# Reading a Binding Site on a TIGR02594 Family Protein

Target, a TIGR02594 family protein: MSNYPEGTAARVVEVAIAEIGTIEEGDNLTKYGKFTKADGLPWCGSFVNWCFHHAGVKLPSMVSTAMGAHKLKEVSRWHDADPQIGDLAFMDFPHDGVDRISHIGIVVGVDGKTVTTIEGNTSGTGDQRNGGMVMVKVRAFGSGKEVVGFGRPKFVPFKGDFPIVEAPKTSAAKPKKEVKDGKIKSITRKLGS

Starting binder, a 63-residue miniprotein: MKSYKGFTLEEIYNLLDDDLQEKFEKFLKELMKKYGMTFEELDTPEVKEEVEKKFSPVFDDEY

Modelled complex:
């Protein structure tokens, strides 16, 4: 039996905590992707959808994190700053001067200019958006940082203490390095006649 | 079934993460070969329906 009411941000955090340490079974094959019917794709968004579903909180598809951010902006649930526990932290890795979200995590702690997140499909020092593990991370937000904004789902209000998630020590981990700052990519340019 | 009204294939592409963009491009190349169409000829309601079916988990609007 859960200590936190269904529909609350606290329940989402509790569900996500229980998943820490999960490793994909094969190349992007997980119960999270099976849930979203997107198994075999990078699964950071599917992990979020899975956690929210099991916490009783409705959420649009996060299978494409860029699409998920777009959907939340359309319903006025996007915030550039002032994260709260339960928010979705949207990340751009690597940052290339184009606003292209490519990763997502669940905010479980806030400390100054960083958030503590639980994330699917990440790693310690390896690939941060296709690393294959559910892990706790510390992510910086703000201008020039990896977290570019926050989605704020609609929760049932909760007044109690949230589950405690310890922030890992400051990591030396780096985002996967951008190979080059080449030409702007365009599907029309790639495929056009 | 939901449809992306008024979005071009370029606009849909720009709402996909990098890994999904690769799969989308590959799928469009397959359709170009299958139908003998140029990329510009693919931007039709019929092709967008195929795109939505192929990538249905991305387009689900469950809130």
């Amino acid at each position: 039996m859960s200590n936190y009411p269904e529909g609350t941000a606290a329940r989402v955090v509790e569900v996500a905590i229980a998943e820490i340490g999960t490793i994909e079974e094969g190349d992007n094959l997980t119960k999270y992707g099976k849930f979203t019917k997107a198994d075999g794709l990078p699964w950071c968004g599917s992990f979020v959808n899975w956690c929210f579903h099991h916490a009783g909180v409705k959420l649009p598809s996060m299978v494409s994190t860029a699409m998920g951010a777009h959907k939340l902006k359309e319903v006025s649930r996007w915030h550039d700053a002032d994260p709260q526990i339960g928010d979705l932290a949207f990340m751009d890795f690597p940052h290339d001067g184009v606003d292209r979200i490519s990763h997502i995590g669940i905010v479980v702690g806030v400390d100054g200019k960083t958030v503590t997140t639980i994330e699917g499909n990440t790693s310690g020092t390896g690939d941060q958006r296709n690393g294959g593990m559910v892990m706790v991370k510390v992510r910086a937000f703000g201008s020039g940082k990896e977290v570019v904004g926050f989605g704020r789902p609609k929760f049932v209000p909760f007044k109690g203490d949230f589950p405690i998630v310890e922030a890992p020590k400051t990591s030396a981990a780096k985002p996967k390095k951008e190979v080059k700052d080449g030409k702007i990519k365009s599907i029309t340019r790639k495929l056009g006649s | 079934m939901k449809s992306y009204k008024g979005f071009t294939l370029e606009e849909i592409y720009n709402l996909l993460d990098d890994d999904l963009q690769e799969k989308f491009e590959k799928f469009l190349k397959e359709l170009m070969k299958k139908y003998g169409m140029t990329f510009e000829e693919l931007d039709t309601p019929e092709v967008k329906e195929e795109v939505e079916k192929k990538f249905s988990p991305v387009f689900d609007d469950e809130y």

Which parts of these two chains meet? On the target, the modelled site combines a loop around Lys37 to Pro42, a stretch from Val57 through the helix that carries Met67 and His70, the arginines Arg100 and Arg129, and a tail from Lys185 to Ser193. The binder answers with two helices and the loops around them. Its helix 2 lies near target Leu41 at one end and target Leu191 at the other, while its last residues run beside target Ser61 and Lys71.

Every structure and every outcome here is computed, not measured in a laboratory. Each variant is compared with the baseline, the best design so far.

## 1. Leu9, Asp17 and Phe39

What happens with tryptophan in place of Leu9, threonine in place of Asp17 and tryptophan in place of Phe39? In the baseline, Leu9 only grazes target Ile187. Asp17 hydrogen-bonds through its side chain to target Ser64 and Thr65, and Phe39 lies against the tail at Ile187, Thr188, Leu191 and Gly192.

The variant is less likely to bind, by the model, so the baseline stays. The new side chains have no reliable modelled position. Threonine is shorter than aspartate and uncharged, which may weaken the contacts at Ser64, but three changes arrive together and none can be singled out.

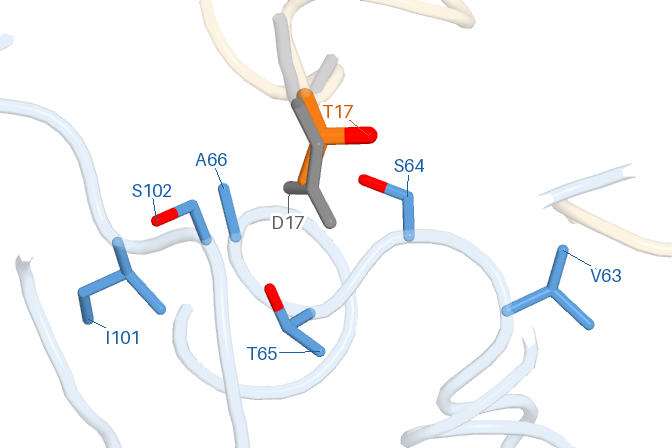
Threonine in place of Asp17, with the old side chain in gray, the new one in orange and target residues Val63, Ser64, Thr65, Ala66, Ile101 and Ser102 in blue. In every panel, a dashed line is a polar contact in that particular model; only those that persist from model to model count as bonds in the text.

## 2. Asp17, Asp61 and Glu62

Can the same loop position take a greasy residue? This variant has isoleucine in place of Asp17, glutamine in place of Asp61 and phenylalanine in place of Glu62. Asp17 holds its hydrogen bonds to target Ser64 and Thr65. The other two make only slight contact, Asp61 with target Pro60 and Lys71, Glu62 with target Leu59 and Pro60.

The calculation strongly disfavors it, and the baseline is unchanged. No trustworthy placement emerges for the new residues. Isoleucine cannot hydrogen-bond through its side chain, a likely part of the loss, though the three effects cannot be separated.

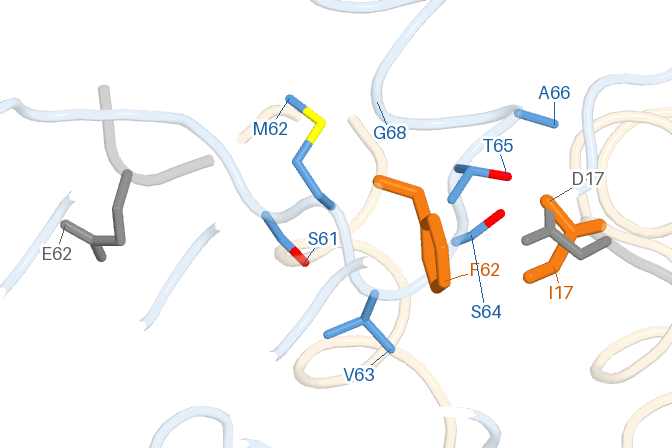
Isoleucine in place of Asp17 and phenylalanine in place of Glu62, laid onto the earlier design's pose, with target residues Ser61, Met62, Val63, Ser64, Thr65, Ala66 and Gly68.

## 3. Leu28

How much does the middle of helix 2 matter? Here proline stands in place of Leu28, a residue that rests on target Leu191.

By the model, this single change makes binding far less likely, and the baseline holds. The interface can no longer be placed with confidence. Proline fits poorly inside a helix, so the damage probably reaches beyond one lost contact.

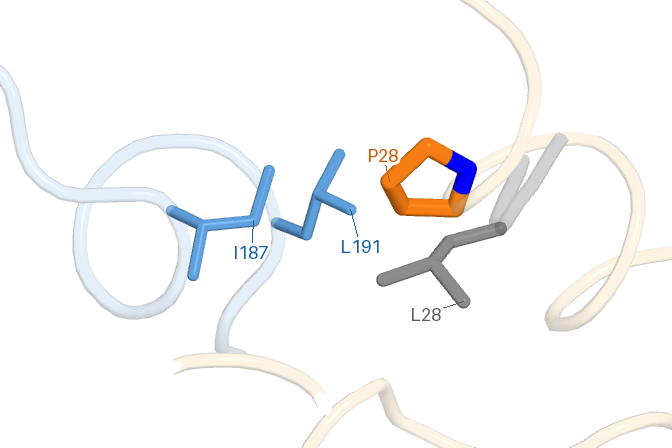
Proline in place of Leu28, laid onto the earlier design's pose, near target Ile187 and Leu191.

## 4. Glu40

What if a charge is reversed beside the target's tail? Lysine goes in place of Glu40, whose side chain hydrogen-bonds to target Ser193 and which also touches Gly192.

The calculation sees little difference, and the baseline remains. Lys40 rests against Ser193 without the hydrogen bonds. Elsewhere, binder Phe7 gains target His70 while binder Glu25 loses Ile187. Serine is neutral, which may be why neither charge is clearly preferred.

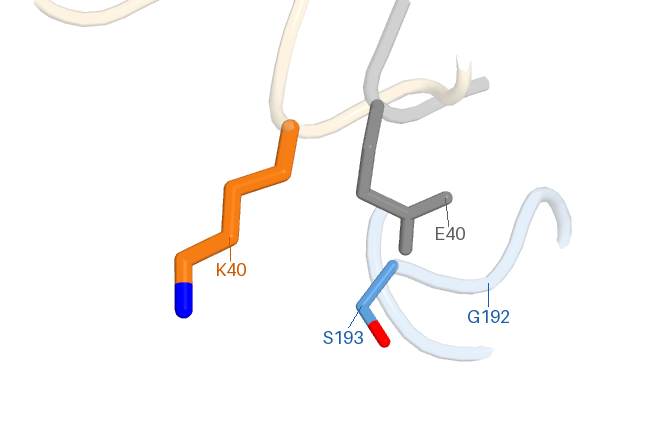
Lysine in place of Glu40, near target Gly192 and Ser193.

## 5. Pro57

Is there room for a large aromatic ring near the binder's end? The change is tyrosine in place of Pro57, which touches target Lys37, Ala38 and Val63 and hydrogen-bonds to Ser61 through its backbone.

This variant is more likely to bind, by the model, and becomes the baseline. Tyr57 keeps all those contacts and adds target Leu41. Its larger ring probably covers more of this mostly greasy patch.

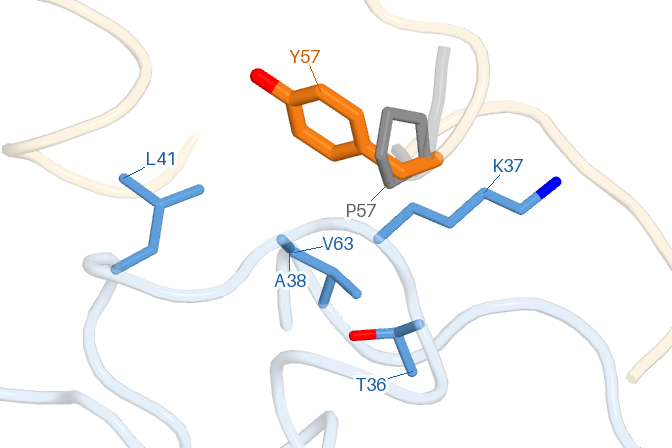
Tyrosine in place of Pro57, near target Thr36, Lys37, Ala38, Leu41 and Val63.

## 6. Glu62

In the new baseline, Glu62 forms a salt bridge with target Lys58. Does the charge matter, or only the shape? Glutamine in place of Glu62 tests this with a side chain of nearly the same size.

The variant is strongly disfavored by the calculation, so Glu62 stays. The model finds no dependable position for Gln62. Being neutral, glutamine cannot make the salt bridge, and that is the simplest explanation.

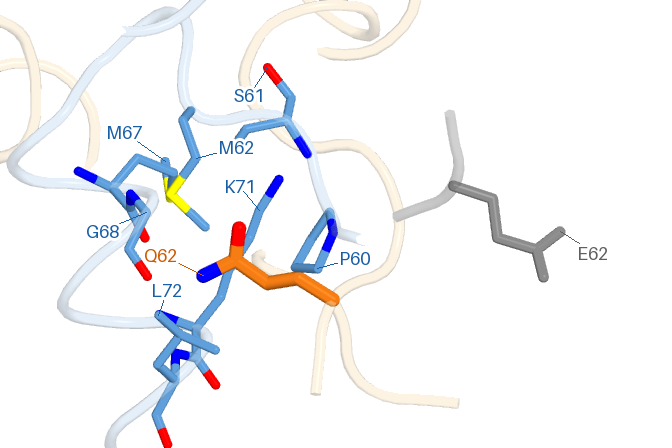
Glutamine in place of Glu62, laid onto the earlier design's pose, with target residues Pro60, Ser61, Met62, Met67, Gly68, Lys71 and Leu72.

## 7. Leu28, Phe39 and Glu62

Could bulk and flexible grease serve instead? This variant puts tyrosine in place of Leu28, methionine in place of Phe39 and methionine in place of Glu62. Leu28 and Phe39 both sit on the target's tail, at Ile187 and Leu191, with Phe39 also reaching Thr188 and Gly192. Glu62 pairs with target Lys58.

Binding becomes far less likely, by the model, and the baseline is kept. None of the three new residues settles into a confident position. Methionine cannot replace the charge of Glu62, which may account for part of the drop; the shares of the other two stay unknown.

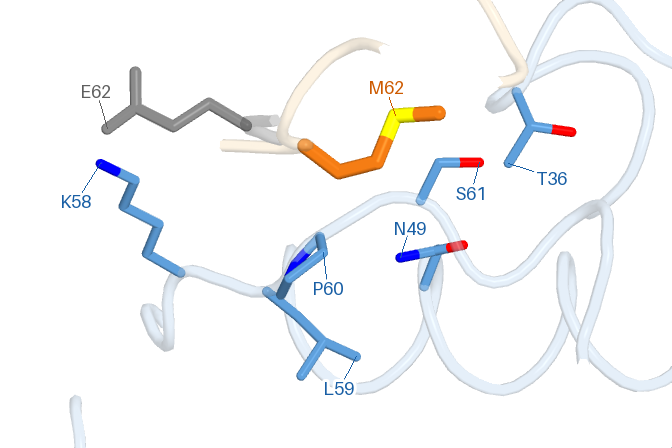
Methionine in place of Glu62, near target Thr36, Asn49, Lys58, Leu59, Pro60 and Ser61.

## 8. Lys23

Would an aromatic ring sit better on target Leu41? Tyrosine is tried in place of Lys23, a helix 2 residue that already lies against that leucine.

The calculation disfavors the change, and Lys23 is retained. Tyr23 still touches Leu41, so the modelled contacts do not explain the loss.

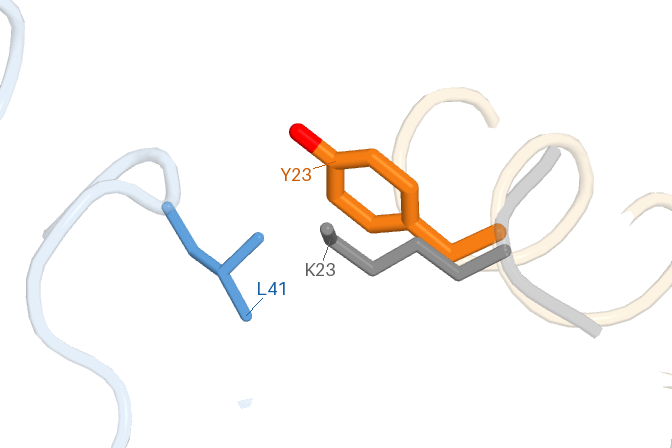
Tyrosine in place of Lys23, near target Leu41.

## 9. Asp60

What does a side chain do where the backbone makes the contacts? Serine goes in place of Asp60, whose backbone hydrogen-bonds to target Ser61 and Lys71.

The variant is favored by the calculation and becomes the baseline. Yet Ser60 makes the same backbone hydrogen bonds, and the only shift is that binder Leu28 loses target Ile187. Nothing in these contacts accounts for the gain.

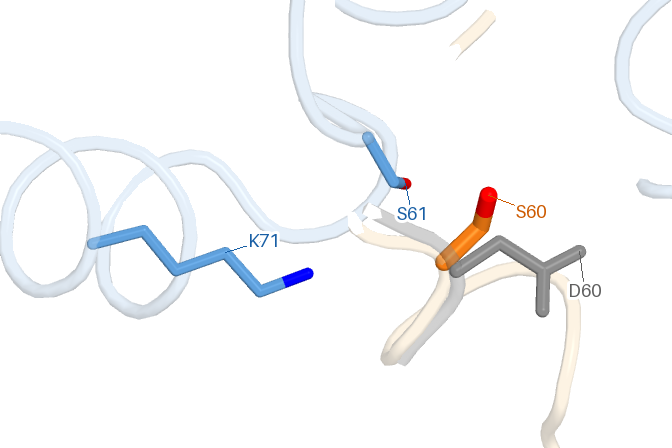
Serine in place of Asp60, near target Ser61 and Lys71.

## 10. Asp17 again

In the current baseline, Asp17 has drifted to glancing contact with target Pro42 and Arg100. Does removing its charge, with almost no change in size, help or hurt? The change is asparagine in place of Asp17.

By the model, binding is more likely, and Asn17 joins the baseline. It now lies against target Ser64 and hydrogen-bonds to it through its backbone. Nearby, the backbones of binder Leu15 and target Met67 pair, and binder Phe39 regains Gly192. A neutral polar side chain may simply suit the uncharged, polar Ser64 better.

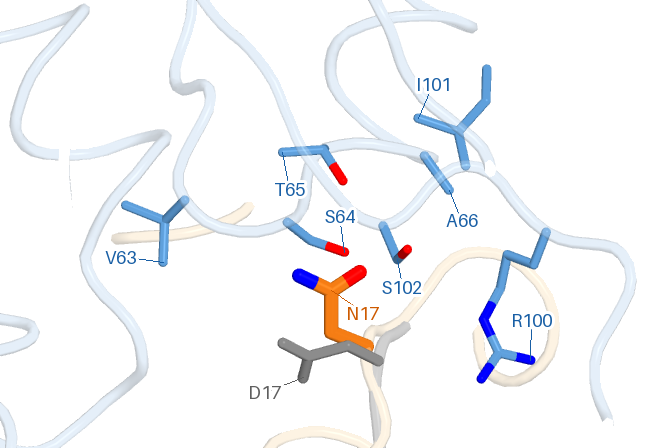
Asparagine in place of Asp17, near target Val63, Ser64, Thr65, Ala66, Arg100, Ile101 and Ser102.

## 11. Thr38

Can a longer side chain make more of the target's last residue? Lysine is placed at the position of Thr38, which only brushes target Ser193.

The prediction hardly moves, and the baseline stays. Lys38 finds no steady partner, while binder Glu10 loses its hydrogen bond to target Ser186 and Glu25 its contact with Ile187. A long, flexible lysine may gain little beside a neutral serine.

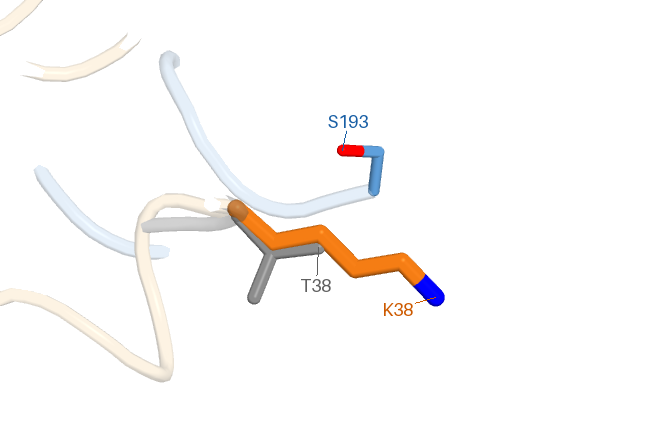
Lysine in place of Thr38, near target Ser193.

## 12. Ser60

Does the earlier change at this position still matter? Aspartate in place of Ser60 reverses it, at a site where the backbone hydrogen-bonds to target Ser61 and Lys71.

The two versions come out about level, so Ser60 remains. Asp60 makes the same backbone hydrogen bonds, which fits a side chain of little consequence here. The earlier gain from serine does not show up again in this changed background.

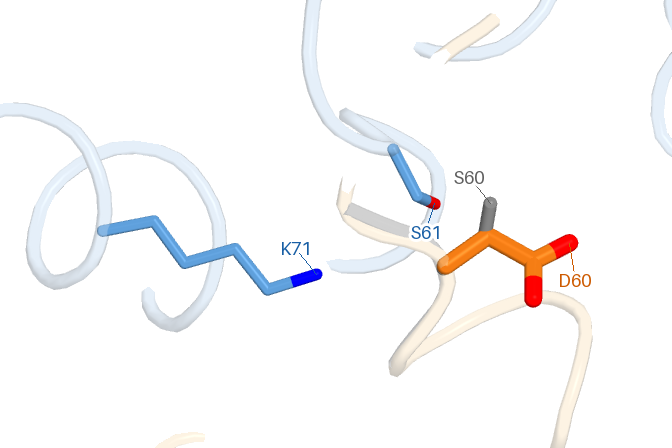
Aspartate in place of Ser60, near target Ser61 and Lys71.

## 13. Asp19, Leu20 and Leu28

What do three conservative changes along helix 2 add up to? The variant has glutamate in place of Asp19, isoleucine in place of Leu20 and alanine in place of Leu28. Asp19 touches target Pro42, Leu20 covers Leu41 and Ser64, and Leu28 rests on Leu191.

The model rates this variant more likely to bind, and it becomes the baseline. Glu19 keeps Pro42 and forms a salt bridge with target Arg129, Ile20 adds Val63, and Ala28 only grazes Leu191. The longer acidic side chain may reach Arg129 more readily, but the credit belongs to the group.

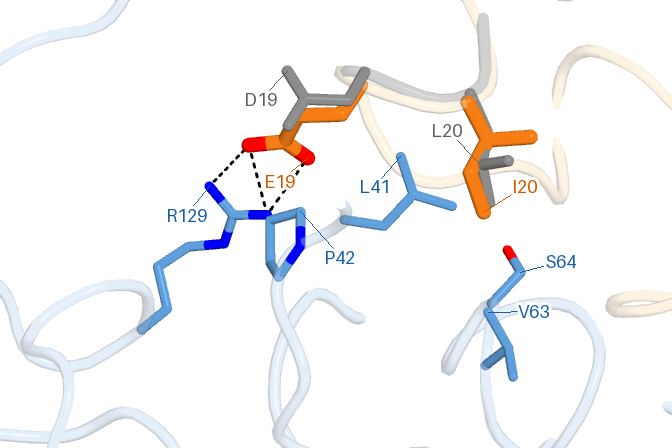
Isoleucine in place of Leu20 and glutamate in place of Asp19, near target Leu41, Pro42, Val63, Ser64 and Arg129.

## 14. Ala28

Was the smaller residue part of that gain? Leucine in place of Ala28 isolates the question, since alanine scarcely meets target Leu191.

The outcome is nearly unchanged, and Ala28 stays. Leu28 does rest on Leu191 again, and binder Phe39 regains Gly192, but binder Glu40 gives up Thr188. The extra greasy contact apparently buys little, so the previous gain probably rests mainly on positions 19 and 20.

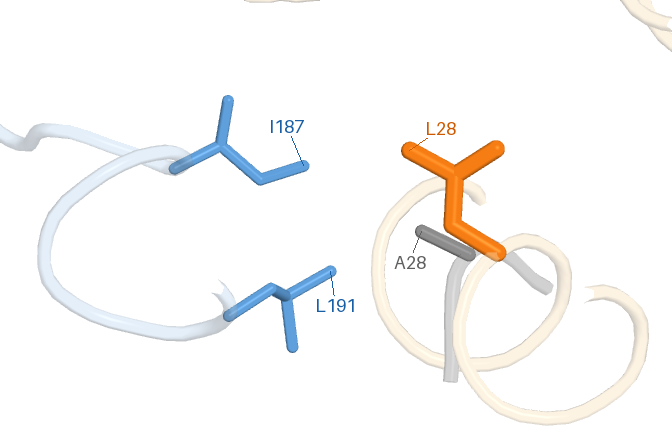
Leucine in place of Ala28, near target Ile187 and Leu191.

## 15. Tyr4, Asn14 and Ser60

Is a little more grease useful at the edges? This variant has phenylalanine in place of Tyr4, leucine in place of Asn14 and threonine in place of Ser60. Tyr4 lies on target Met67 and Lys71, with a backbone hydrogen bond to Glu74. Asn14 hardly meets Arg100 and Lys185, and Ser60 makes its usual backbone bonds.

The calculation disfavors the set, and the baseline stands. Phe4 adds His70 but loses the bond to Glu74, Leu14 lies against Lys185, and Thr60 keeps both backbone bonds. Leucine offers nothing polar to a charged lysine, a possible weakness, but the three changes cannot be told apart.

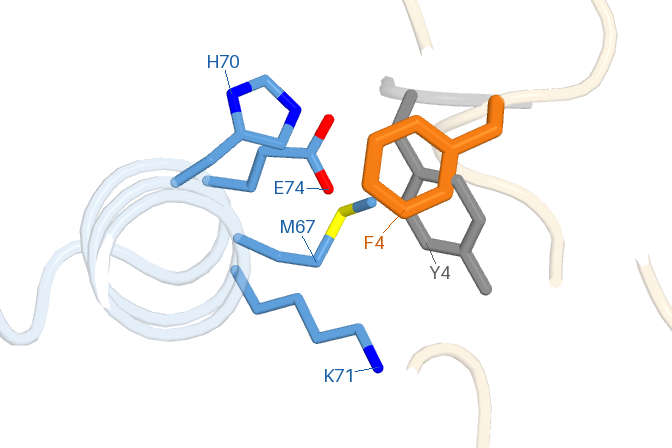
Phenylalanine in place of Tyr4, near target Met67, His70, Lys71 and Glu74.

## The design that comes out ahead

The best design is the variant from section 13, predicted far more likely to bind than the start. It carries Asn17, Glu19, Ile20, Ala28, Tyr57 and Ser60.

Final binder: MKSYKGFTLEEIYNLLNDEIQEKFEKFAKELMKKYGMTFEELDTPEVKEEVEKKFSYVFSDEY

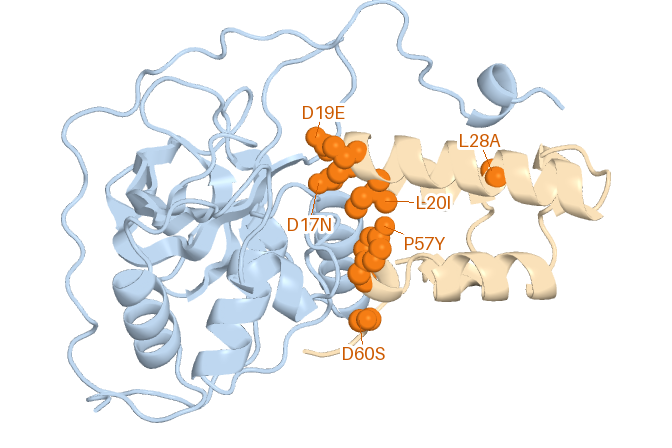
The whole final complex, target in pale blue and binder in pale orange, with the side chains that differ from the start shown as orange spheres.

## What this target wants from a binder

The predictions favor a binder that matches each patch in kind. Near target Lys37 to Leu41, position 57 does best with a broad aromatic such as tyrosine. Beside Lys58, position 62 should stay acidic: glutamine alone is heavily disfavored, and phenylalanine and methionine both appear in failing groups.

At position 17, facing Ser64 and Thr65, asparagine is preferred to aspartate, while threonine and isoleucine appear only in disfavored groups. On helix 2, glutamate at 19 and isoleucine at 20 look useful near Arg129 and the Leu41 patch, though they were never tested apart. Lysine at 23 is preferred to tyrosine.

Along the tail, phenylalanine at 39 is the safe choice, since its replacements came only in losing sets. Position 28 accepts leucine or alanine about equally, but proline there should be avoided. At position 60, where the backbone does the work, the side chain matters less clearly: serine helped once, then tied with aspartate.